# Antibody recognition of a bacterial integron cassette protein

A surface that mixes charged, polar and hydrophobic groups poses a problem of compensation. Covering its nonpolar atoms releases water profitably, but each polar group buried alongside them needs a new partner. The site considered here, on a putative integron gene cassette protein from bacteria, has such a mixture, and the binder is an antibody Fv with a heavy and a light chain. All structures and outcomes here are computational, so each change in binding is predicted, not measured.

Target sequence: MSYLRTQLATDFPAPTNWWQRLLDIDTANPGYRGKYHLVRSWLIEFDQSGDPWREIALDEQGSVVFAGPSQKDYGFWLDTNMREPDFSGESVTIEYFEQMWAASGVVAP

Starting Fv: VH: QVQLVQSGAEVKKPGASVKVSCKAFGYTFLFYEIHWVRQAPGQGLEWVGWILPLNGKTNYAQKFQGRVTMTRDTSISTAYMELSRLRSDDTAVYYCARARGRYYSLDIWGQGTMVTVSS VL: DIQMTQSPSSVSASVGDRVTIACRASESISNYLNWYQQRPGKAPQLLIYAADNLHSGVPSRFSGSGSGTDFTLTINSLQPEDFATYYCQQYYTDTSTFGGGTKLEIK

Folding the sequences together gives this model.
């Protein structure tokens, strides 16, 4: 397993009105809905093949916004075709990742 | 709401080129491979290749290597497939499709673009 | 490229029948196999991913099985809307290939 911090997918616009929120249908990650605009970085766990396994979204203060996968959320990066070499970012320790995972309270399926 | 919308039908002469567009809606275009698949009249599906919009990385079926070019414009969430030196057996419907997850399942398909190559 | 062979090329069946469609890979692809349904005049639609997982919204009468080189798609109790062409696709390598298709026709 390897662990990466990335700033990819951190430029989501805030919904500015009620119909934009109504049009935000995220069937893969219902627990992430309405929170994407808070994300400033991601922590991603990769397996030996470079496939994403777990993810944690962090806000500007470094606090957890959401994490996945879970029973209800498939995972944002797990849904994509991105593999570890496709990401820009920096390595993080397994200790740091696990600390933030625990803080999320999420149970992986 | 998640959909791929392709450009309209094309009629070309042998030796020409065609460029088909595929505009993505309702998801983050950058992070999902766009695959191109063609189907000649009355025939099966034939995989042409893929592009990852984030970095423009491509991979083509050996049959099309040297004749196909896949590109994208991330500012308008649009992928392109250009096929050169057209011949009559390139007559087909050309589909774009979004790959999803580690099994690269093609879960969203465009409506198809008919390309007819005739003299 | 990995070659995918489907059999039969066509099958005639009646509503309510059970149908099995086979797909064989020229080399082991583990479980990296997807199934698609294509109705006449329409784009293909995903049915099954990773050999045996139903895509969201696909009726439970569809099932897939197999690993390695030999795979099957089974349709229990055929419905009128199931008369279509079915394709397998391997995704084991960065290049992908489709089987030749199996046309399911009303008897």
């Amino acid at each position: 397993m390897s662990y990466l911090r990335t700033q990819l997918a951190t430029d989501f616009p805030a919904p500015t009105n009620w119909w934009q929120r109504l049009l935000d249908i995220d069937t893969a990650n219902p627990g992430y809905r309405g929170k994407y605009h808070l994300v400033r970085s991601w922590l991603i766990e990769f397996d030996q093949s470079g496939d994403p396994w777990r993810e944690i979204a962090l806000d500007e203060q470094g606090s957890v916004v959401f994490a996945g996968p879970s029973q209800k959320d498939y995972g944002f990066w797990l849904d994509t075709n991105m593999r570890e070499p496709d990401f820009s970012g920096e390595s993080v320790t397994i200790e740091y990742f696990e600390q933030m995972w625990a803080a999320s309270g999420v149970v992986a399926p | 709401q998640v959909q791929l919308v392709q450009s309209g039908a094309e009629v070309k002469k042998p030796g020409a080129s065609v460029k088909v567009s595929c505009k993505a809606f309702g998801y983050t275009f950058l992070f999902y491979e766009i695959h191109w698949v063609r189907q000649a009249p009355g025939q099966g599906l034939e995989w042409v290749g893929w592009i990852l919009p984030l970095n423009g990385k491509t991979n083509y079926a050996q049959k099309f290597q040297g004749r196909v070019t896949m590109t994208r414009d991330t500012s308008i969430s649009t992928a392109y497939m250009e096929l050169s030196r057209l011949r009559s057996d390139d007559t087909a419907v050309y589909y774009c499709a979004r790959a999803r997850g580690r099994y690269y399942s093609l879960d969203i398909w465009g409506q198809g673009t008919m390309v007819t190559v005739s003299s | 490229d990995i070659q995918m062979t489907q059999s039969p090329s066509s099958v005639s069946a009646s509503v309510g029948d059970r149908v099995t469609i086979a797909c064989r890979a020229s080399e082991s692809i583990s479980n990296y196999l997807n199934w698609y349904q294509q109705r006449p005049g329409k784009a293909p639609q995903l049915l099954i991913y990773a050999a045996d997982n139903l895509h969201s919204g696909v009726p439970s009468r569809f099932s897939g099985s197999g690993s390695g080189t030999d795979f099957t798609l089974t349709i229990n109790s055929l419905q009128p809307e199931d008369f279509a062409t079915y394709y397998c696709q391997q995704y084991y390598t960065d290049t992908s290939t489709f089987g030749g298709g199996t046309k399911l026709e009303i008897k």

Residues are numbered sequentially along each chain, without an antibody numbering scheme. Each mutant is made from the incumbent, the best design so far, and compared with it.

## CDR-H3 against target Asp79 and Asn81

Heavy p.Tyr104Arg is favored by the calculation and becomes the incumbent. The original tyrosine rests against target Asn81. Arginine keeps that contact and adds a hydrogen bond to the Asn81 backbone, although it brings a positive charge near target Arg83. Elsewhere, salt bridges form between heavy Lys57 and target Asp86 and between light Asp94 and target Arg83, while heavy Leu54 loses contact with target Leu8. The new polar interactions appear to outweigh any repulsion, perhaps because light Asp94 partly offsets the local charge.

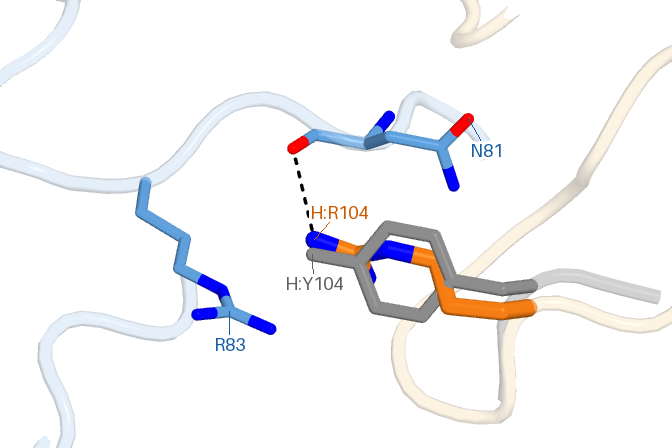
Heavy p.Tyr104Arg is shown with the old side chain in gray, the new one in orange, and target Asn81 and Arg83 in blue. Only one of the repeated predictions is pictured each time, with dashes for its possible hydrogen bonds; the text counts only contacts that most of the models share.

The heavy p.Arg104Gln mutant is predicted to bind more weakly, so arginine stays. Glutamine removes the like charge beside target Arg83, but it only grazes target Asn81 and makes no hydrogen bond to its backbone. The salt bridge from light Asp94 to target Arg83 also disappears. An amide can donate hydrogen bonds, so the likely shortcoming is its shorter reach.

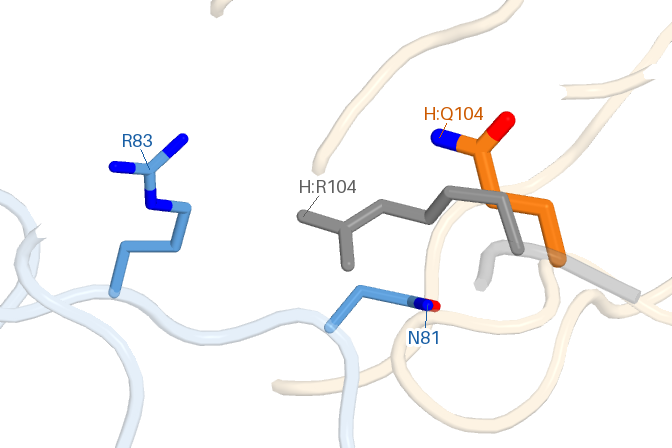
Heavy p.Arg104Gln is shown beside target Asn81 and Arg83.

The calculation disfavors heavy p.Arg100His, and the incumbent stands. Heavy Arg100 forms a salt bridge with target Asp79, whereas histidine hydrogen-bonds to that residue's side chain and backbone. Heavy Gly101 also gains a main-chain hydrogen bond with target Thr80. Histidine is mostly uncharged at neutral pH, which suggests that these neutral bonds do not repay the loss of the ion pair.

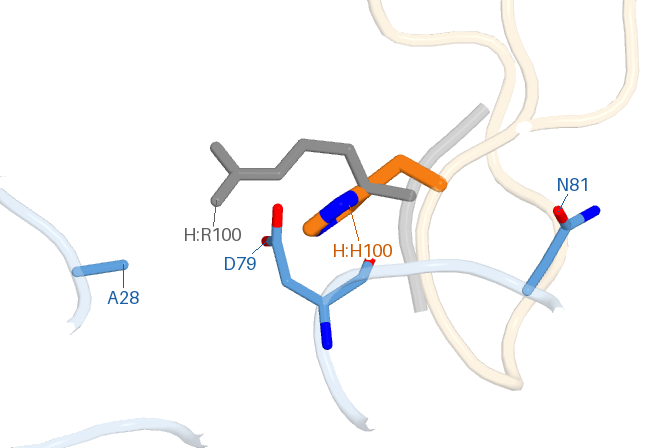
Heavy p.Arg100His appears with target Ala28, Asp79 and Asn81.

## CDR-H1 and the light-chain margin

Heavy p.Tyr32Ser is predicted to be harmful and is not kept. Tyrosine hydrogen-bonds to target Asp79 and lies against both Asp79 and Thr80, while serine scarcely reaches this stretch. Heavy Gly101 gains a main-chain bond with target Thr80, but heavy Phe31, Gly101 and Arg104 all lose their hydrogen bonds with target Asn81. Since serine also has a hydroxyl, the ring probably matters both for placing that group and for bracing the neighboring contacts.

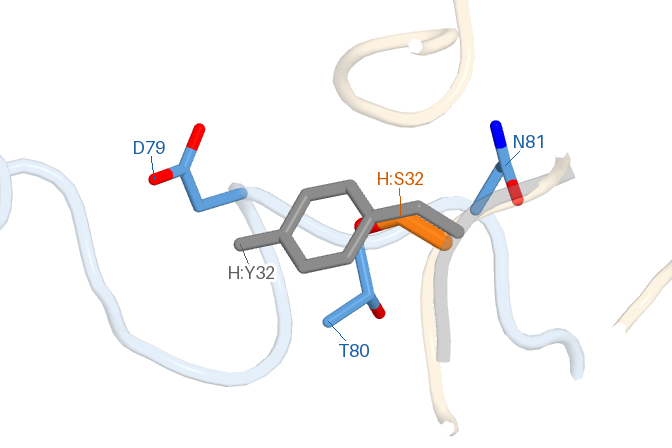
Heavy p.Tyr32Ser is drawn with target Asp79, Thr80 and Asn81.

With heavy p.Glu33Asp, the Fv is predicted to bind more tightly, and the mutation joins heavy Arg104 in the incumbent. Glutamate and aspartate each touch target Asn81 and hydrogen-bond to it through their own backbone, so the contacts do not explain the gain. The shorter side chain may have less flexibility to surrender on binding, but that is conjecture.

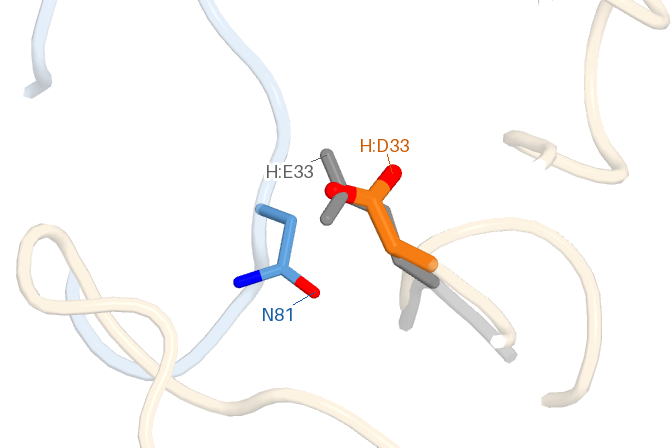
Heavy p.Glu33Asp is shown next to target Asn81.

Heavy p.Phe31Arg is strongly disfavored by the calculation and is set aside. The phenyl ring covers a largely nonpolar patch formed by target Ala9, Phe76, Trp77, Thr80 and Met82. Arginine loses Ala9 but still lies across the rest, and the main-chain bond with target Asn81 survives. Nearby, heavy Leu52 parts from target Met82 and Asp86, and heavy Lys57 loses its salt bridge to Asp86. Stripping water from a charged group without giving it a countercharge is a plausible source of the large penalty, compounded by the losses in CDR-H2.

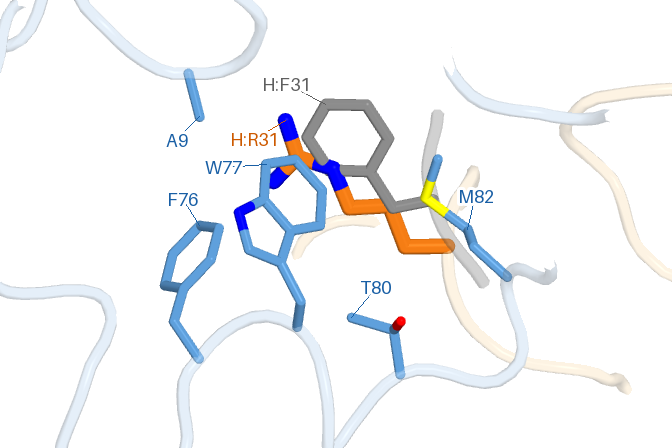
Heavy p.Phe31Arg appears among target Ala9, Phe76, Trp77, Thr80 and Met82.

By the model, the light p.Tyr91Trp mutant is less likely to bind, and tyrosine is retained. This CDR-L3 position exchanges a glancing contact with target Arg83 for an equally faint one with target Asn81. The larger changes are in CDR-H3. Heavy Tyr103 gains contact with target Tyr74, but heavy Gly101 loses its hydrogen bond to target Asn81, and heavy Arg102 loses its salt bridge with target Asp47 and its packing against Asp51. The bulkier indole may act indirectly, by disturbing the adjacent heavy loop.

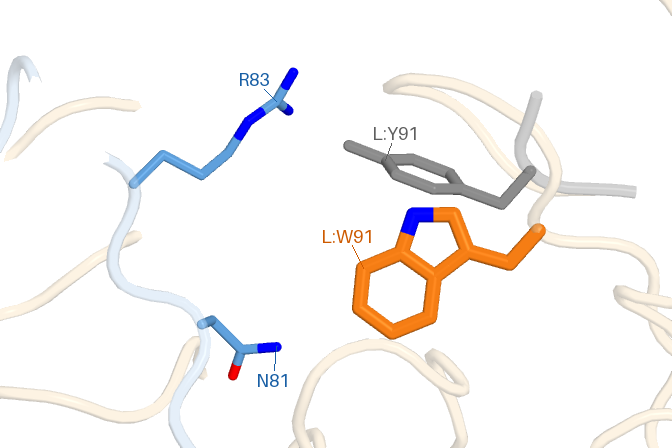
Light p.Tyr91Trp is drawn with target Asn81 and Arg83.

Heavy p.Phe31Leu is predicted to weaken binding, which leaves the incumbent in place. Leucine preserves the main-chain bond with target Asn81 and contacts target Phe76, Trp77, Thr80 and Met82, but falls short of Ala9. The salt bridge between heavy Arg102 and target Asp51 is also lost. Leucine has suitable chemistry for the patch, yet seems to cover it less fully than a broad aromatic ring.

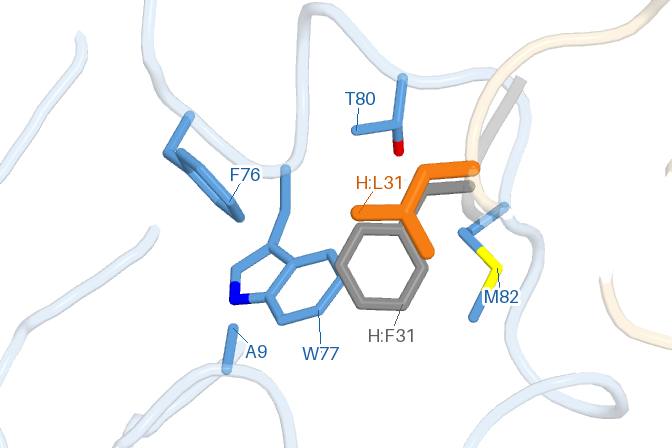
Heavy p.Phe31Leu is shown with target Ala9, Phe76, Trp77, Thr80 and Met82.

Heavy p.Phe31Ile is predicted to be very harmful and is dropped. Isoleucine keeps the main-chain bond, but of the target patch it touches only Thr80 and Met82, giving up Ala9, Phe76 and Trp77. Heavy Leu52 also loses target Met82, and heavy Arg102 loses its salt bridges with target Asp47 and Asp51. Because leucine and isoleucine are isomers, their difference points to shape. Branching next to the backbone probably keeps isoleucine's bulk away from the target's aromatic rings.

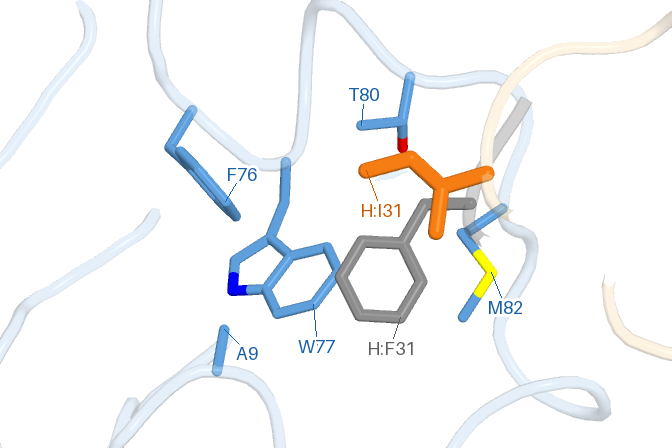
Heavy p.Phe31Ile is seen with target Ala9, Phe76, Trp77, Thr80 and Met82.

Light p.Asn53Thr is predicted to be harmless but offers no clear advantage, so the incumbent is unchanged. Neither side chain at this CDR-L2 position makes a lasting contact with the target. Little effect is to be expected when one small polar residue replaces another outside the contact surface.

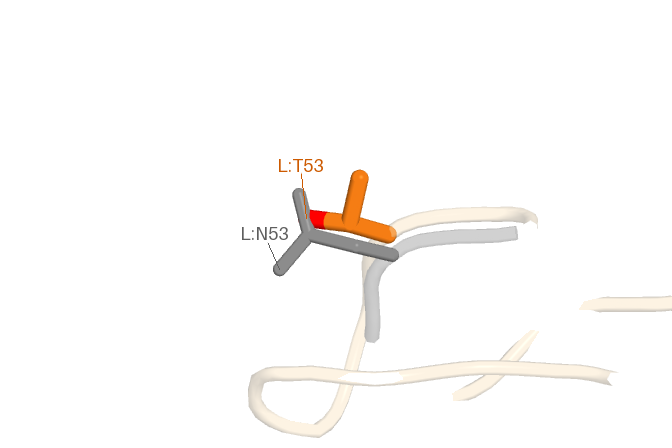
Light p.Asn53Thr is shown with no target residue near enough to be drawn.

## CDR-H3 from Ala99 to Arg104

The heavy p.Ala99Tyr mutant is much less likely to bind, by the model, and is not carried forward. Alanine only brushes target Asn81; tyrosine presses against it, and the Fv shifts on the target. Heavy Asp33 gains a hydrogen bond to target Asn81, and heavy Arg102 meets target Tyr74. However, heavy Phe31 and Gly101 lose their backbone hydrogen bonds with Asn81, and heavy Arg102 loses its salt bridge with target Asp47. Alanine's small size apparently lets the backbones approach closely enough to bond.

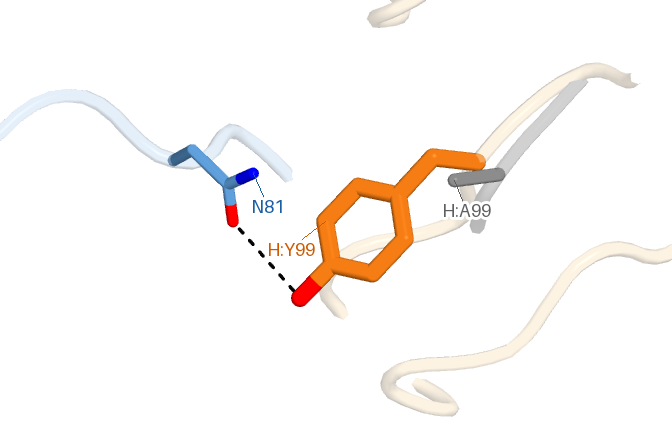
Heavy p.Ala99Tyr is shown near target Asn81, with the old binder superimposed on the new pose.

Heavy p.Arg100Leu is disfavored by the calculation, and arginine remains. The salt bridge with target Asp79 gives way to marginal contacts with target Asp79 and Asn81. A hydrocarbon side chain offers a carboxylate neither charge nor a hydrogen bond, and here it seems to find little packing in compensation.

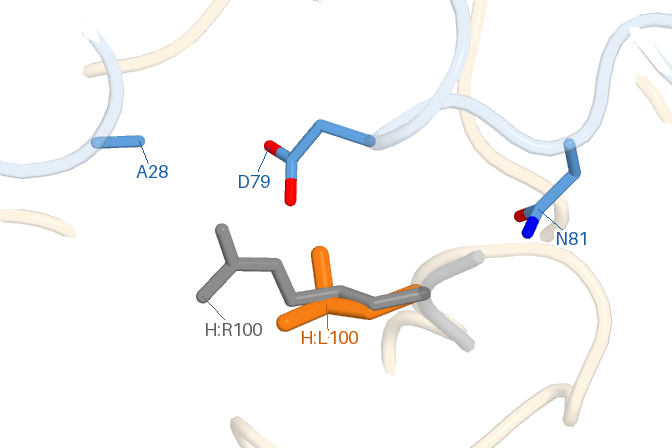
Heavy p.Arg100Leu is drawn with target Ala28, Asp79 and Asn81.

An Fv bearing heavy p.Arg100Thr is predicted to bind more weakly and does not replace the incumbent. Like histidine, threonine trades the salt bridge for hydrogen bonds to the side chain and backbone of target Asp79. With imidazole, hydrocarbon and hydroxyl groups all falling short, the simplest inference is that this position benefits from a full positive charge.

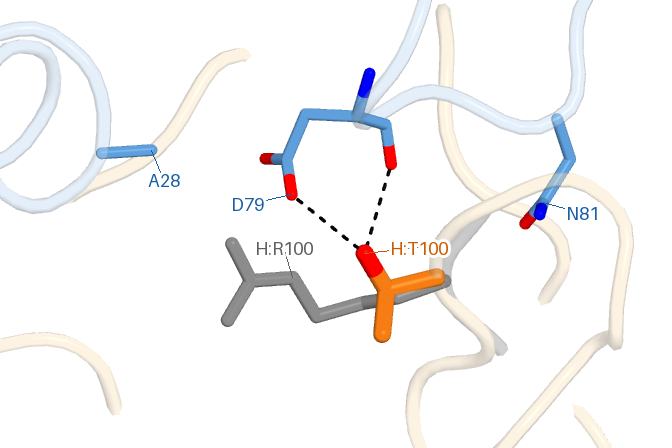
Heavy p.Arg100Thr appears beside target Ala28, Asp79 and Asn81.

Heavy p.Arg104Tyr, which restores the starting residue in the presence of heavy Asp33, is predicted to be harmful and is not adopted. Tyrosine lacks arginine's bond to the backbone of target Asn81 and only skims target Asn81 and Arg83. Heavy Arg100 gains packing against target Asp79, but heavy Arg102 loses its salt bridges with target Asp47 and Asp51, along with its packing against Asp51. The preference for arginine thus holds with either acid at heavy position 33. The indirect changes differ between these comparisons, leaving the bond to Asn81 as the most consistent explanation.

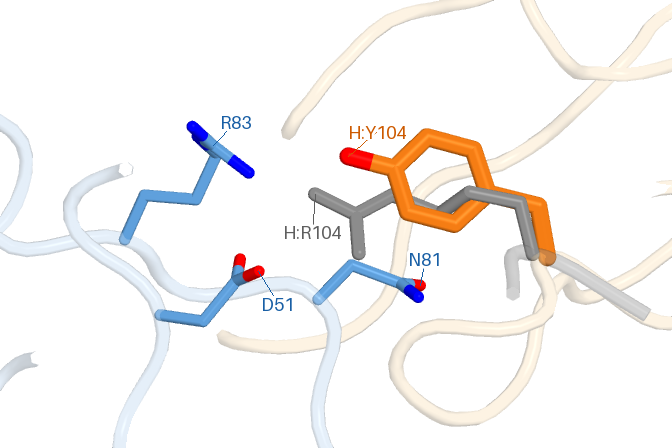
Heavy p.Arg104Tyr is shown with target Asp51, Asn81 and Arg83.

## CDR-H2 beside target Met82

Heavy p.Leu54Tyr is predicted to be helpful, and this mutant becomes the incumbent. Leucine at this stage contacts only target Met82, whereas tyrosine spans both Met82 and target Leu8. The longer, flatter side chain probably helps by covering more nonpolar surface. No hydrogen bond to the target appears, so there is no evidence of a specific role for its hydroxyl.

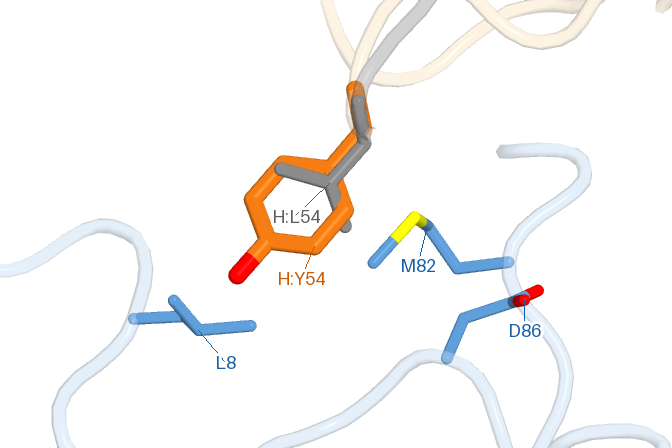
Heavy p.Leu54Tyr is drawn with target Leu8, Met82 and Asp86.

## The interface as a whole

The best design of the series carries heavy p.Glu33Asp/p.Leu54Tyr/p.Tyr104Arg and an unchanged light chain. It is strongly favored over the starting Fv by the calculation, and its interface is modelled with confidence.

Final Fv: VH: QVQLVQSGAEVKKPGASVKVSCKAFGYTFLFYDIHWVRQAPGQGLEWVGWILPYNGKTNYAQKFQGRVTMTRDTSISTAYMELSRLRSDDTAVYYCARARGRYRSLDIWGQGTMVTVSS VL: DIQMTQSPSSVSASVGDRVTIACRASESISNYLNWYQQRPGKAPQLLIYAADNLHSGVPSRFSGSGSGTDFTLTINSLQPEDFATYYCQQYYTDTSTFGGGTKLEIK

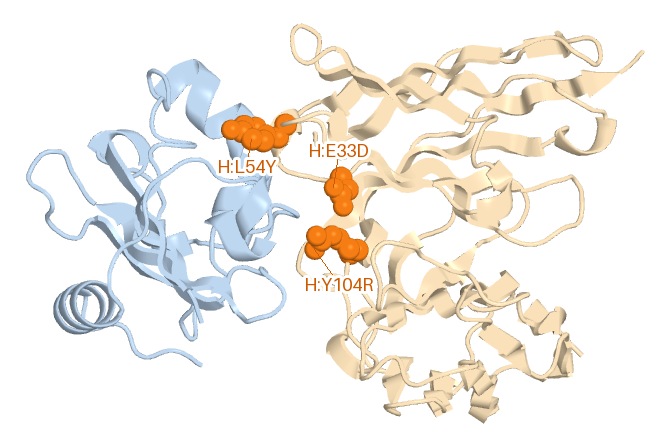
The final complex is shown with the target in pale blue, the binder in pale orange, and the side chains that differ from the start as orange spheres.

The predictions favor a binder that holds the target segment from Asp79 to Met82 mainly with its heavy chain. Aromatic side chains are preferred at heavy Phe31, which covers the patch around target Phe76 and Trp77, at heavy Tyr32, which packs and hydrogen-bonds at target Asp79, and at heavy Tyr54, which extends from target Met82 to Leu8. Around target Asn81, the predictions favor backbone hydrogen bonds from heavy Phe31, Asp33 and Gly101, together with the long donor side chain of heavy Arg104. Aspartate is preferred to glutamate at heavy 33, for reasons the contacts leave open.

Complementary charges surround this center. Heavy Arg100, opposite target Asp79, fares better in the model than every replacement tried. Heavy Arg102 pairs with target Asp47 and Asp51, heavy Lys57 with target Asp86, and light Asp94 with target Arg83, although no mutant tests those binder residues directly.

The predictions argue against charged or aliphatic replacements at heavy 31, a small side chain at heavy 32, neutral residues at heavy 100 or 104, and added bulk at heavy 99 or light 91. They favor a larger side chain where it reaches additional target surface while leaving the hydrogen bonds around target Asn81 intact.